The target was a nucleotide-binding universal stress protein of the UspA family, from Paenibacillus: MIYSKIVVAYDGSEISEKALDSAIKLAKLNHFSNLEIIHVIHIPKYVVGEAVYIPPVEINTDYSDHIVAQIQQSLLNLTNTHIEIRQGSPAQTILDYAEEVSADLIVIGSRGLNAISEFILGSVSHNVVQHAKIPVLVVK

The starting design was an 85-residue minibinder: DNDGSANSSLEVTEEGNKLIVRVFVDGKEVASLFLSLKDKDKDVKLLSVDVKKGKVWFEVRVGNRISYFNNTDPDIVEYVKEALR

The predicted pose of the binder on its target:
Amino acid sequence: MIYSKIVVAYDGSEISEKALDSAIKLAKLNHFSNLEIIHVIHIPKYVVGEAVYIPPVEINTDYSDHIVAQIQQSLLNLTNTHIEIRQGSPAQTILDYAEEVSADLIVIGSRGLNAISEFILGSVSHNVVQHAKIPVLVVK
Amino acid sequence: DNDGSANSSLEVTEEGNKLIVRVFVDGKEVASLFLSLKDKDKDVKLLSVDVKKGKVWFEVRVGNRISYFNNTDPDIVEYVKEALR
Repeated sequence: MIYSKIVVAYDGSEISEKALDSAIKLAKLNHFSNLEIIHVIHIPKYVVGEAVYIPPVEINTDYSDHIVAQIQQSLLNLTNTHIEIRQGSPAQTILDYAEEVSADLIVIGSRGLNAISEFILGSVSHNVVQHAKIPVLVVK
Repeated sequence: DNDGSANSSLEVTEEGNKLIVRVFVDGKEVASLFLSLKDKDKDVKLLSVDVKKGKVWFEVRVGNRISYFNNTDPDIVEYVKEALR
């Protein structure tokens, strides 16, 4: 199976680095593959009556520069790469982005930065696996 | 007028069912990015152009999100590298 557009979710954790490394290996199987790296800055949504409230937040450029530099270091010998920084609910934003770019694979770590438990899947990866309409590769 | 500083800019045009963001350095188109039409009323700004390890990286803000994309064409990389000198 050769994938043409791979979306990997990245949060800077050790597991997300492994997910990125796996996505890179898959992208190298076909030099026409596109690798999309998504990082989501979590902005919670609140429901007040029938209104959905999303707080206004400007992306801190120092933080995003750090995340981007980590990703760029892993991409040294790849072409056709794109790094996307978005704000929102992590799982939903990953799913929406994958659909927007017509991805045929999502790659995600089993846990995130703050997961320290014995759970096999963190809440973000669980939600992505449950709702994705395309294959999901969960990296441990 | 060019004292060794790059003059970078972008244009956004609606073409068919998509938006095209074109990035220029010293008047030469060096990259483009496609956006969904749902972004047509969002502010689009070029934040940086940088040459890193054989690639030209472009940082573009679209509303409240940031996209980084690159061009690895050796002629474009060399052109931008000289322009940024």

The site lay along a target strand running from Thr81 to Gln87, where Ile83 and Ile85 alternated with the more polar His82, Glu84 and Arg86. Beside it were a helix bearing Ser64, Asp65, Val68 and Gln72, and loops carrying Ile59 and Leu75 to Thr79. All the structures, gains, losses and neutral effects described here were computational estimates, not measurements.

Each trial was compared with the reference, meaning the best design up to that point. At first this was the starting design, which could not be placed on the target with confidence.

In trial 1, introducing tyrosine in place of Asn70, on the binder's sixth strand, lowered predicted binding. Neither version had a reliable placement, so no contact could explain why the aromatic ring did worse than the small amide. The change was dropped.

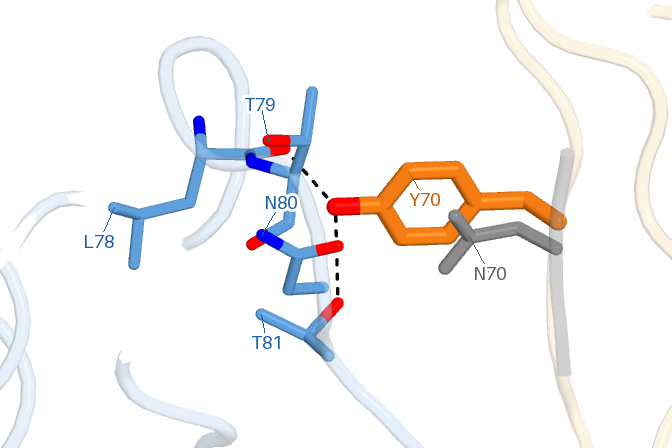
Tyrosine (orange) in place of binder Asn70 (gray), with target Leu78, Thr79, Asn80 and Thr81 in blue. Only one of the repeated predictions is pictured each time, with dashes for its possible hydrogen bonds; some don't hold up in repeat predictions, and the text doesn't count them.

In trial 2, glutamine in place of Trp57, on the fifth strand, made the design a weaker predicted binder. A broad ring gave way to a flexible polar side chain, but the docking was uncertain before and after, leaving the cause open. Trp57 stayed.

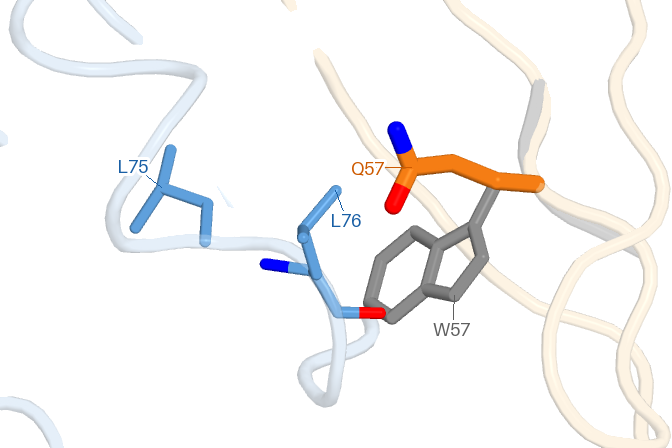
Glutamine in place of binder Trp57, with target Leu75 and Leu76 and the old binder laid onto the new pose.

With isoleucine in place of Val25 in trial 3, the computed verdict was essentially no change. The slightly larger side chain, on the binder's second strand, made no consistent contact with the target, which fitted a neutral result. The reference kept its valine.

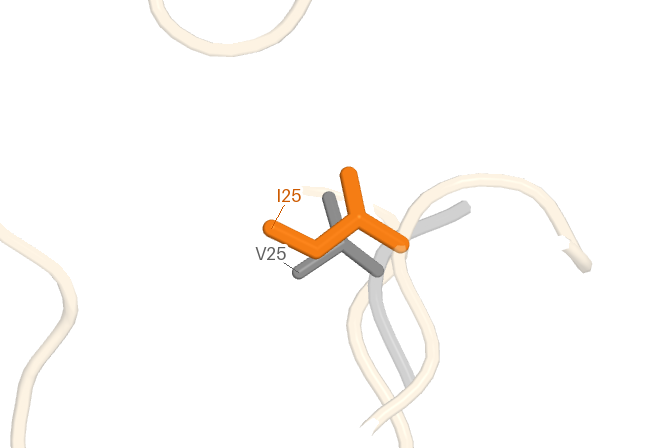
Isoleucine in place of binder Val25, with no target residue near enough to draw.

Alanine in place of Ser67, in trial 4, was predicted to be detrimental to binding. It removed a hydroxyl from the sixth strand, but without a trustworthy complex for either version, the loss could not be traced to a particular hydrogen bond. Serine was retained.

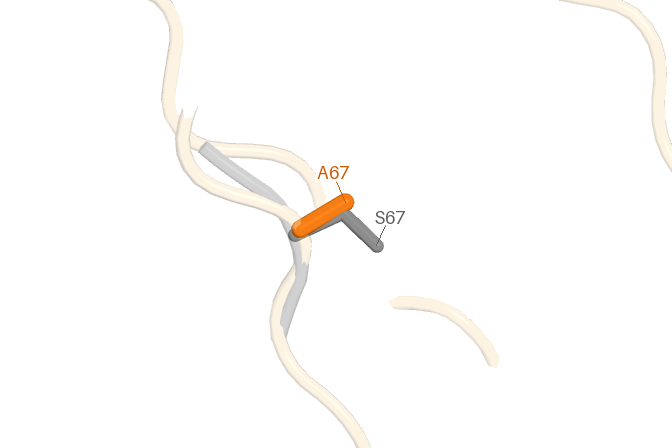
Alanine in place of binder Ser67, with the old binder laid onto the new pose and no target residue within drawing range.

The trial 5 variant, with threonine in place of Asn70, was modelled to bind less tightly than the reference. Threonine generally suits strands, but that tendency was not enough here. The binder's position remained unresolved, and the change was set aside.

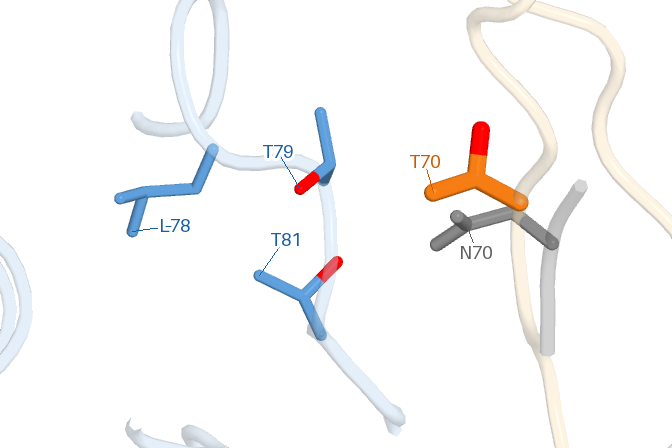
Threonine in place of binder Asn70, with target Leu78, Thr79 and Thr81.

Trial 6 introduced tyrosine in place of Trp57 together with valine in place of Ile66, and the pair lowered predicted binding. Both side chains became smaller while keeping their general character. There was no dependable interface to inspect and no way to divide the blame, and neither change was kept.

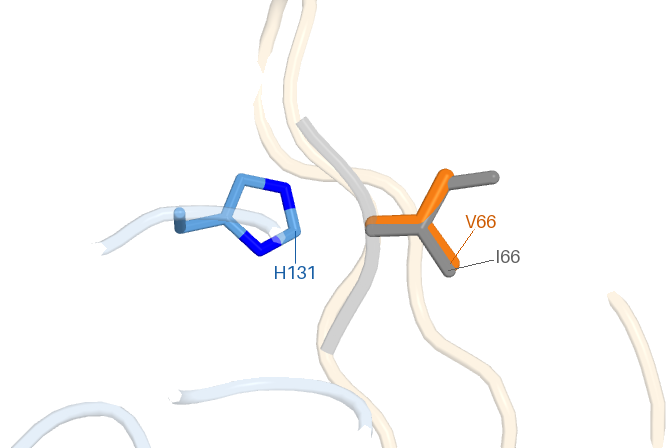
Valine in place of binder Ile66, with target His131 and the old binder laid onto the new pose.

In trial 7, leucine in place of Ile66 rendered the binder far more potent in the prediction. Where the starting design had lacked a convincing placement, Leu66 now lay against target Ile59 and Ile85, and its backbone hydrogen-bonded to that of Ile85. This was the pattern of strand pairing, with the binder's sixth strand running alongside the target's.

Leucine and isoleucine are isomers, but leucine branches one carbon farther from the backbone. The gain therefore probably came from a shape better suited to the target's hydrophobic patch. This variant became the reference.

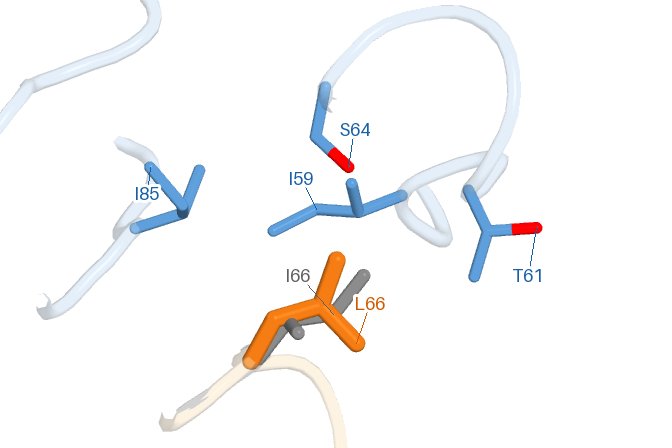
Leucine in place of binder Ile66, with target Ile59, Thr61, Ser64 and Ile85.

When asparagine went in place of Trp57 in trial 8, the predicted verdict was severe impairment. In the reference, the tryptophan rested against target Gln72, Leu75 and Ile83, spanning helix, loop and strand. With asparagine, the binder no longer docked convincingly, presumably because a short polar side chain could not cover that surface. Trp57 was kept.

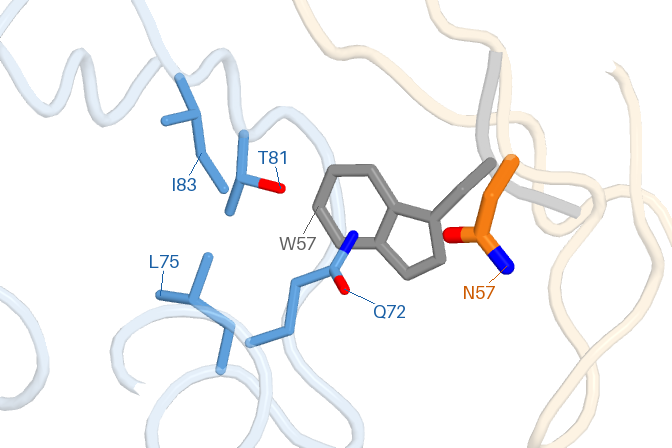
Asparagine in place of binder Trp57, with target Gln72, Leu75, Thr81 and Ile83.

Tyrosine in place of Trp57, applied alone in trial 9, was predicted to be highly detrimental. The packing against target Gln72, Leu75 and Ile83 again gave way to an uncertain complex, so the reference stood. Taken with the glutamine and asparagine results, this suggested that the position needed the size and shape of the indole, and that being aromatic was not sufficient.

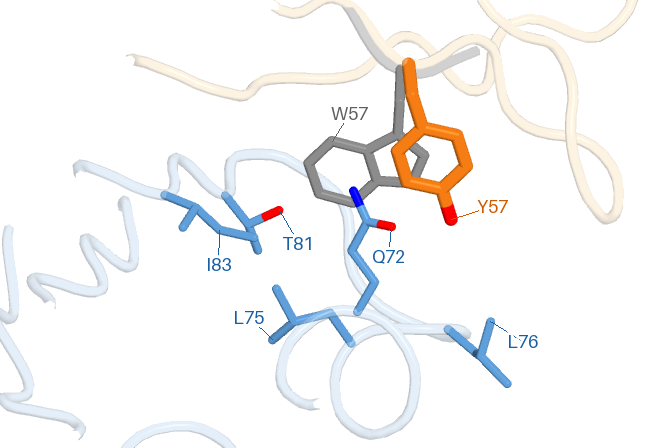
Tyrosine in place of binder Trp57, with target Gln72, Leu75, Leu76, Thr81 and Ile83.

The trial 10 variant, with lysine in place of Glu59, was computed to bind more tightly than the reference. The glutamate, on the binder's fifth strand, had held a negative charge close to target Asp65, whereas lysine formed a salt bridge with it. Turning repulsion into attraction was the likely source of the gain. Nearby, binder Tyr68 picked up a hydrogen bond to Asp65 and lost its packing against target Ile83. Lys59 was carried forward with Leu66.

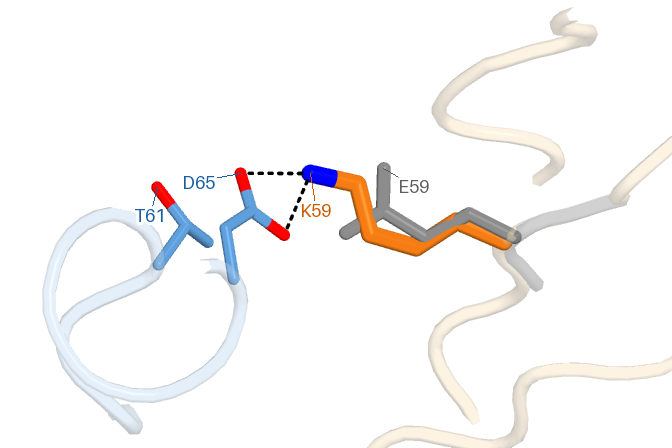
Lysine in place of binder Glu59, with target Thr61 and Asp65.

In trial 11, introducing proline in place of Asn70 raised predicted binding. The asparagine had hydrogen-bonded to the backbone and side chain of target Thr81, while proline only grazed Thr79 and Thr81, so the contacts did not explain the improvement. Proline may have restrained the local backbone in a way that tyrosine and threonine could not, although those were tried in the starting design. Pro70 joined the reference.

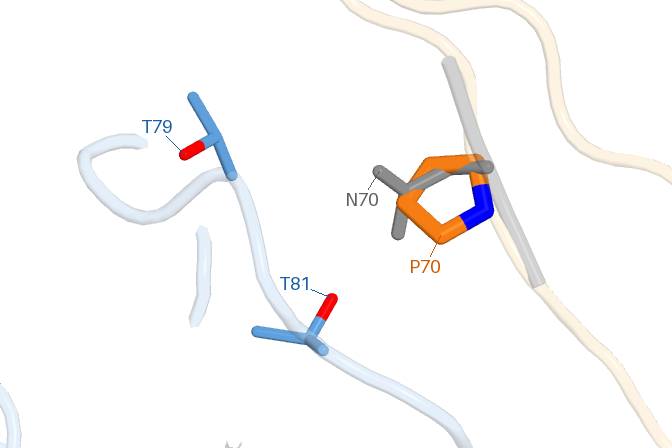
Proline in place of binder Asn70, with target Thr79 and Thr81.

Methionine in place of Leu66, in trial 12, left the binder less potent by computation. Like leucine, it packed against target Ile59 and Ile85 and kept the backbone hydrogen bond to Ile85. With the partners unchanged, the explanation could only be tentative: a flexible, unbranched chain may have fitted less snugly or cost more to hold still. Leucine stayed.

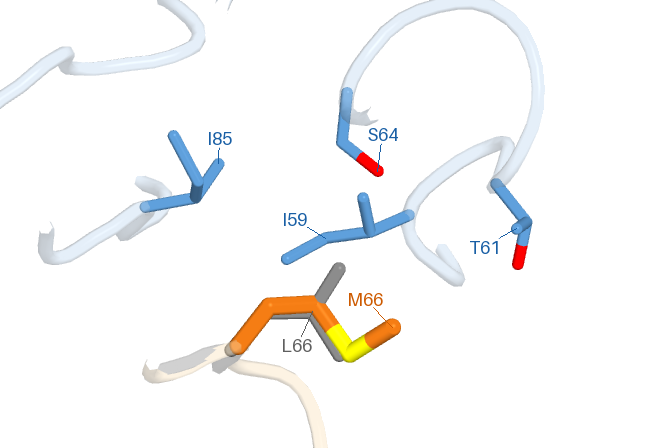
Methionine in place of binder Leu66, with target Ile59, Thr61, Ser64 and Ile85.

With tyrosine in place of Ser36 and leucine in place of Phe69 in trial 13, the computed verdict was a large impairment. Ser36, in a binder loop, had sat against target Glu100, and tyrosine reached Val101 as well. On the sixth strand, Phe69 had only brushed target Thr81 and His82, whereas leucine packed against His82.

Elsewhere, binder Ser67 lost both its hydrogen bond and its packing with His82, and binder Asp39 no longer sat near the like charge of Glu100. The loss at Ser67 may have outweighed the added packing and the relieved repulsion, but neither change was tested alone. Both were discarded.

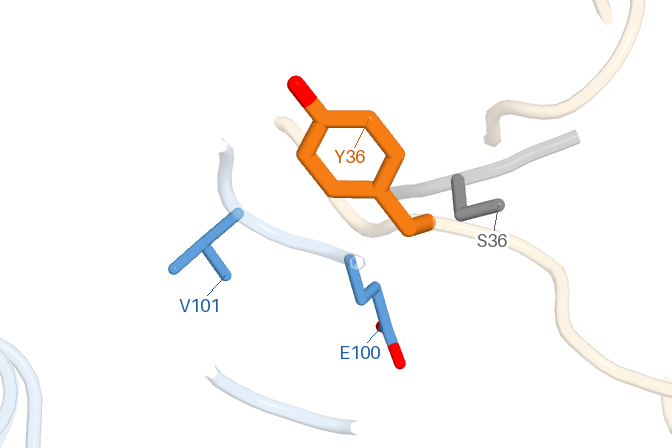
Tyrosine in place of binder Ser36, with target Glu100 and Val101.

In trial 14, tyrosine in place of Lys59 was predicted to be strongly detrimental. It removed the charge that had paired with target Asp65, and the binder could no longer be placed reliably. The missing salt bridge was probably not the whole story, since an earlier reference had docked even with glutamate here. The bulky ring may also have fitted poorly. Lys59 was retained.

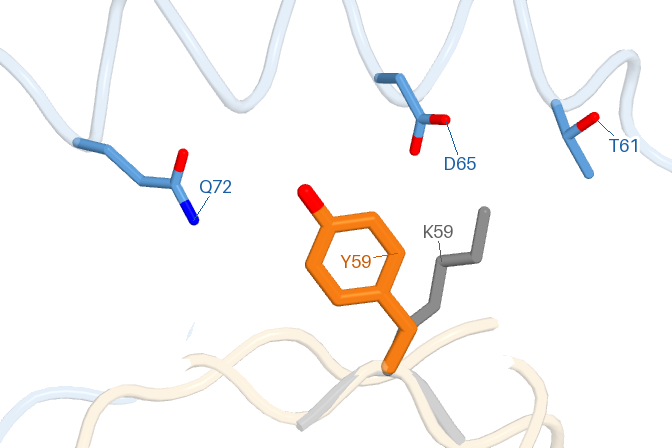
Tyrosine in place of binder Lys59, with target Thr61, Asp65 and Gln72 and the variant laid onto the earlier design's pose.

The trial 15 variant, with glycine in place of Ala31 and glutamate in place of Phe34, was expected to bind more tightly than the reference. Both positions lay on the binder's third strand, and neither made lasting contact with the target before or after. An indirect effect through the binder's own sheet was possible, but the contacts offered no explanation, and neither change could be credited separately. Both were carried forward.

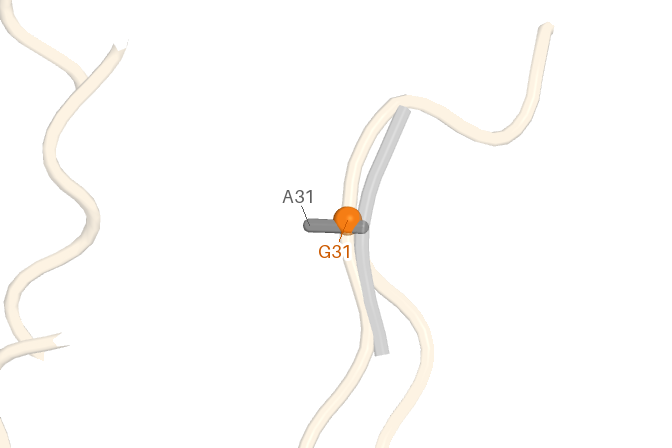
Glycine in place of binder Ala31, with no target residue close enough to show.

In trial 16, introducing phenylalanine in place of Arg65 left predicted binding about the same. This sixth-strand arginine had formed a salt bridge with target Glu84, but it also lay against the like-charged target Arg86. Phenylalanine kept the packing against Arg86 and shed both the attraction and the repulsion, which may have roughly cancelled. The reference kept Arg65.

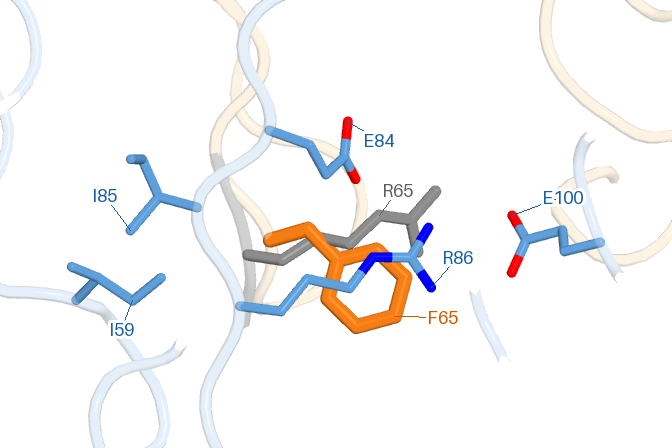
Phenylalanine in place of binder Arg65, with target Ile59, Glu84, Ile85, Arg86 and Glu100.

Phenylalanine in place of Leu66, in trial 17, made for a less potent predicted binder. The packing against target Ile59 and Ile85 survived, as did the backbone hydrogen bond to Ile85. The ring also reached target Thr61, and binder Tyr68 regained contact with target Ile83. Touching more of the target thus did not help, perhaps because a large flat ring suited this patch less well than leucine did. Leu66 remained.

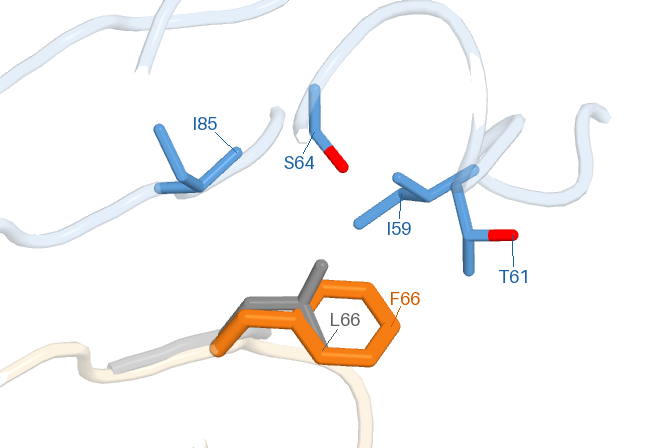
Phenylalanine in place of binder Leu66, with target Ile59, Thr61, Ser64 and Ile85.

The best design overall was the trial 15 variant, which differed from the start by Gly31, Glu34, Lys59, Leu66 and Pro70. It had a confidently modelled interface and was predicted to bind far better than the starting design.

Its sequence was: DNDGSANSSLEVTEEGNKLIVRVFVDGKEVGSLELSLKDKDKDVKLLSVDVKKGKVWFKVRVGNRLSYFPNTDPDIVEYVKEALR

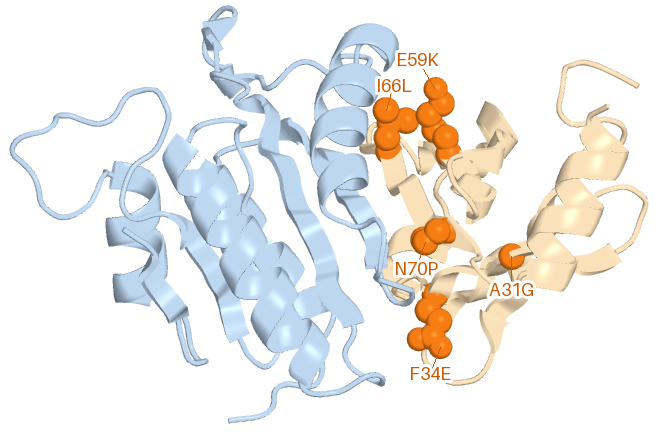
The whole final complex, with the target in pale blue, the binder in pale orange and the side chains that differ from the start as orange spheres.

Against this target, the predictions favored a binder that paired a strand with the target's, through backbone hydrogen bonds from binder Leu66 to target Ile85 and from binder Tyr68 to target Ile83. Side chains filled in around that pairing. Binder Ser67 hydrogen-bonded to target His82 and Glu84, while Tyr68 packed against target Val68 and Ile85 and hydrogen-bonded to Ser64 and Asp65. Binder Lys55 reached the backbone of the target loop at Leu75 and Leu78, although neither it nor Tyr68 was varied.

The clearest predicted preferences were for leucine at binder position 66 against target Ile59 and Ile85, tryptophan at 57 against target Gln72 and Ile83, and a positively charged lysine at 59 opposite target Asp65. Proline at 70 and the Gly31 and Glu34 pair were also favored, for reasons the contacts did not reveal, and position 65 accepted either arginine or phenylalanine. The predictions argued against smaller side chains at 57, glutamate or tyrosine at 59, and the combination of Tyr36 and Leu69, as well as alanine at 67 and tyrosine or threonine at 70 in the starting design. They also argued against treating hydrophobic residues as interchangeable at 66, where isoleucine, methionine and phenylalanine all fell short of leucine.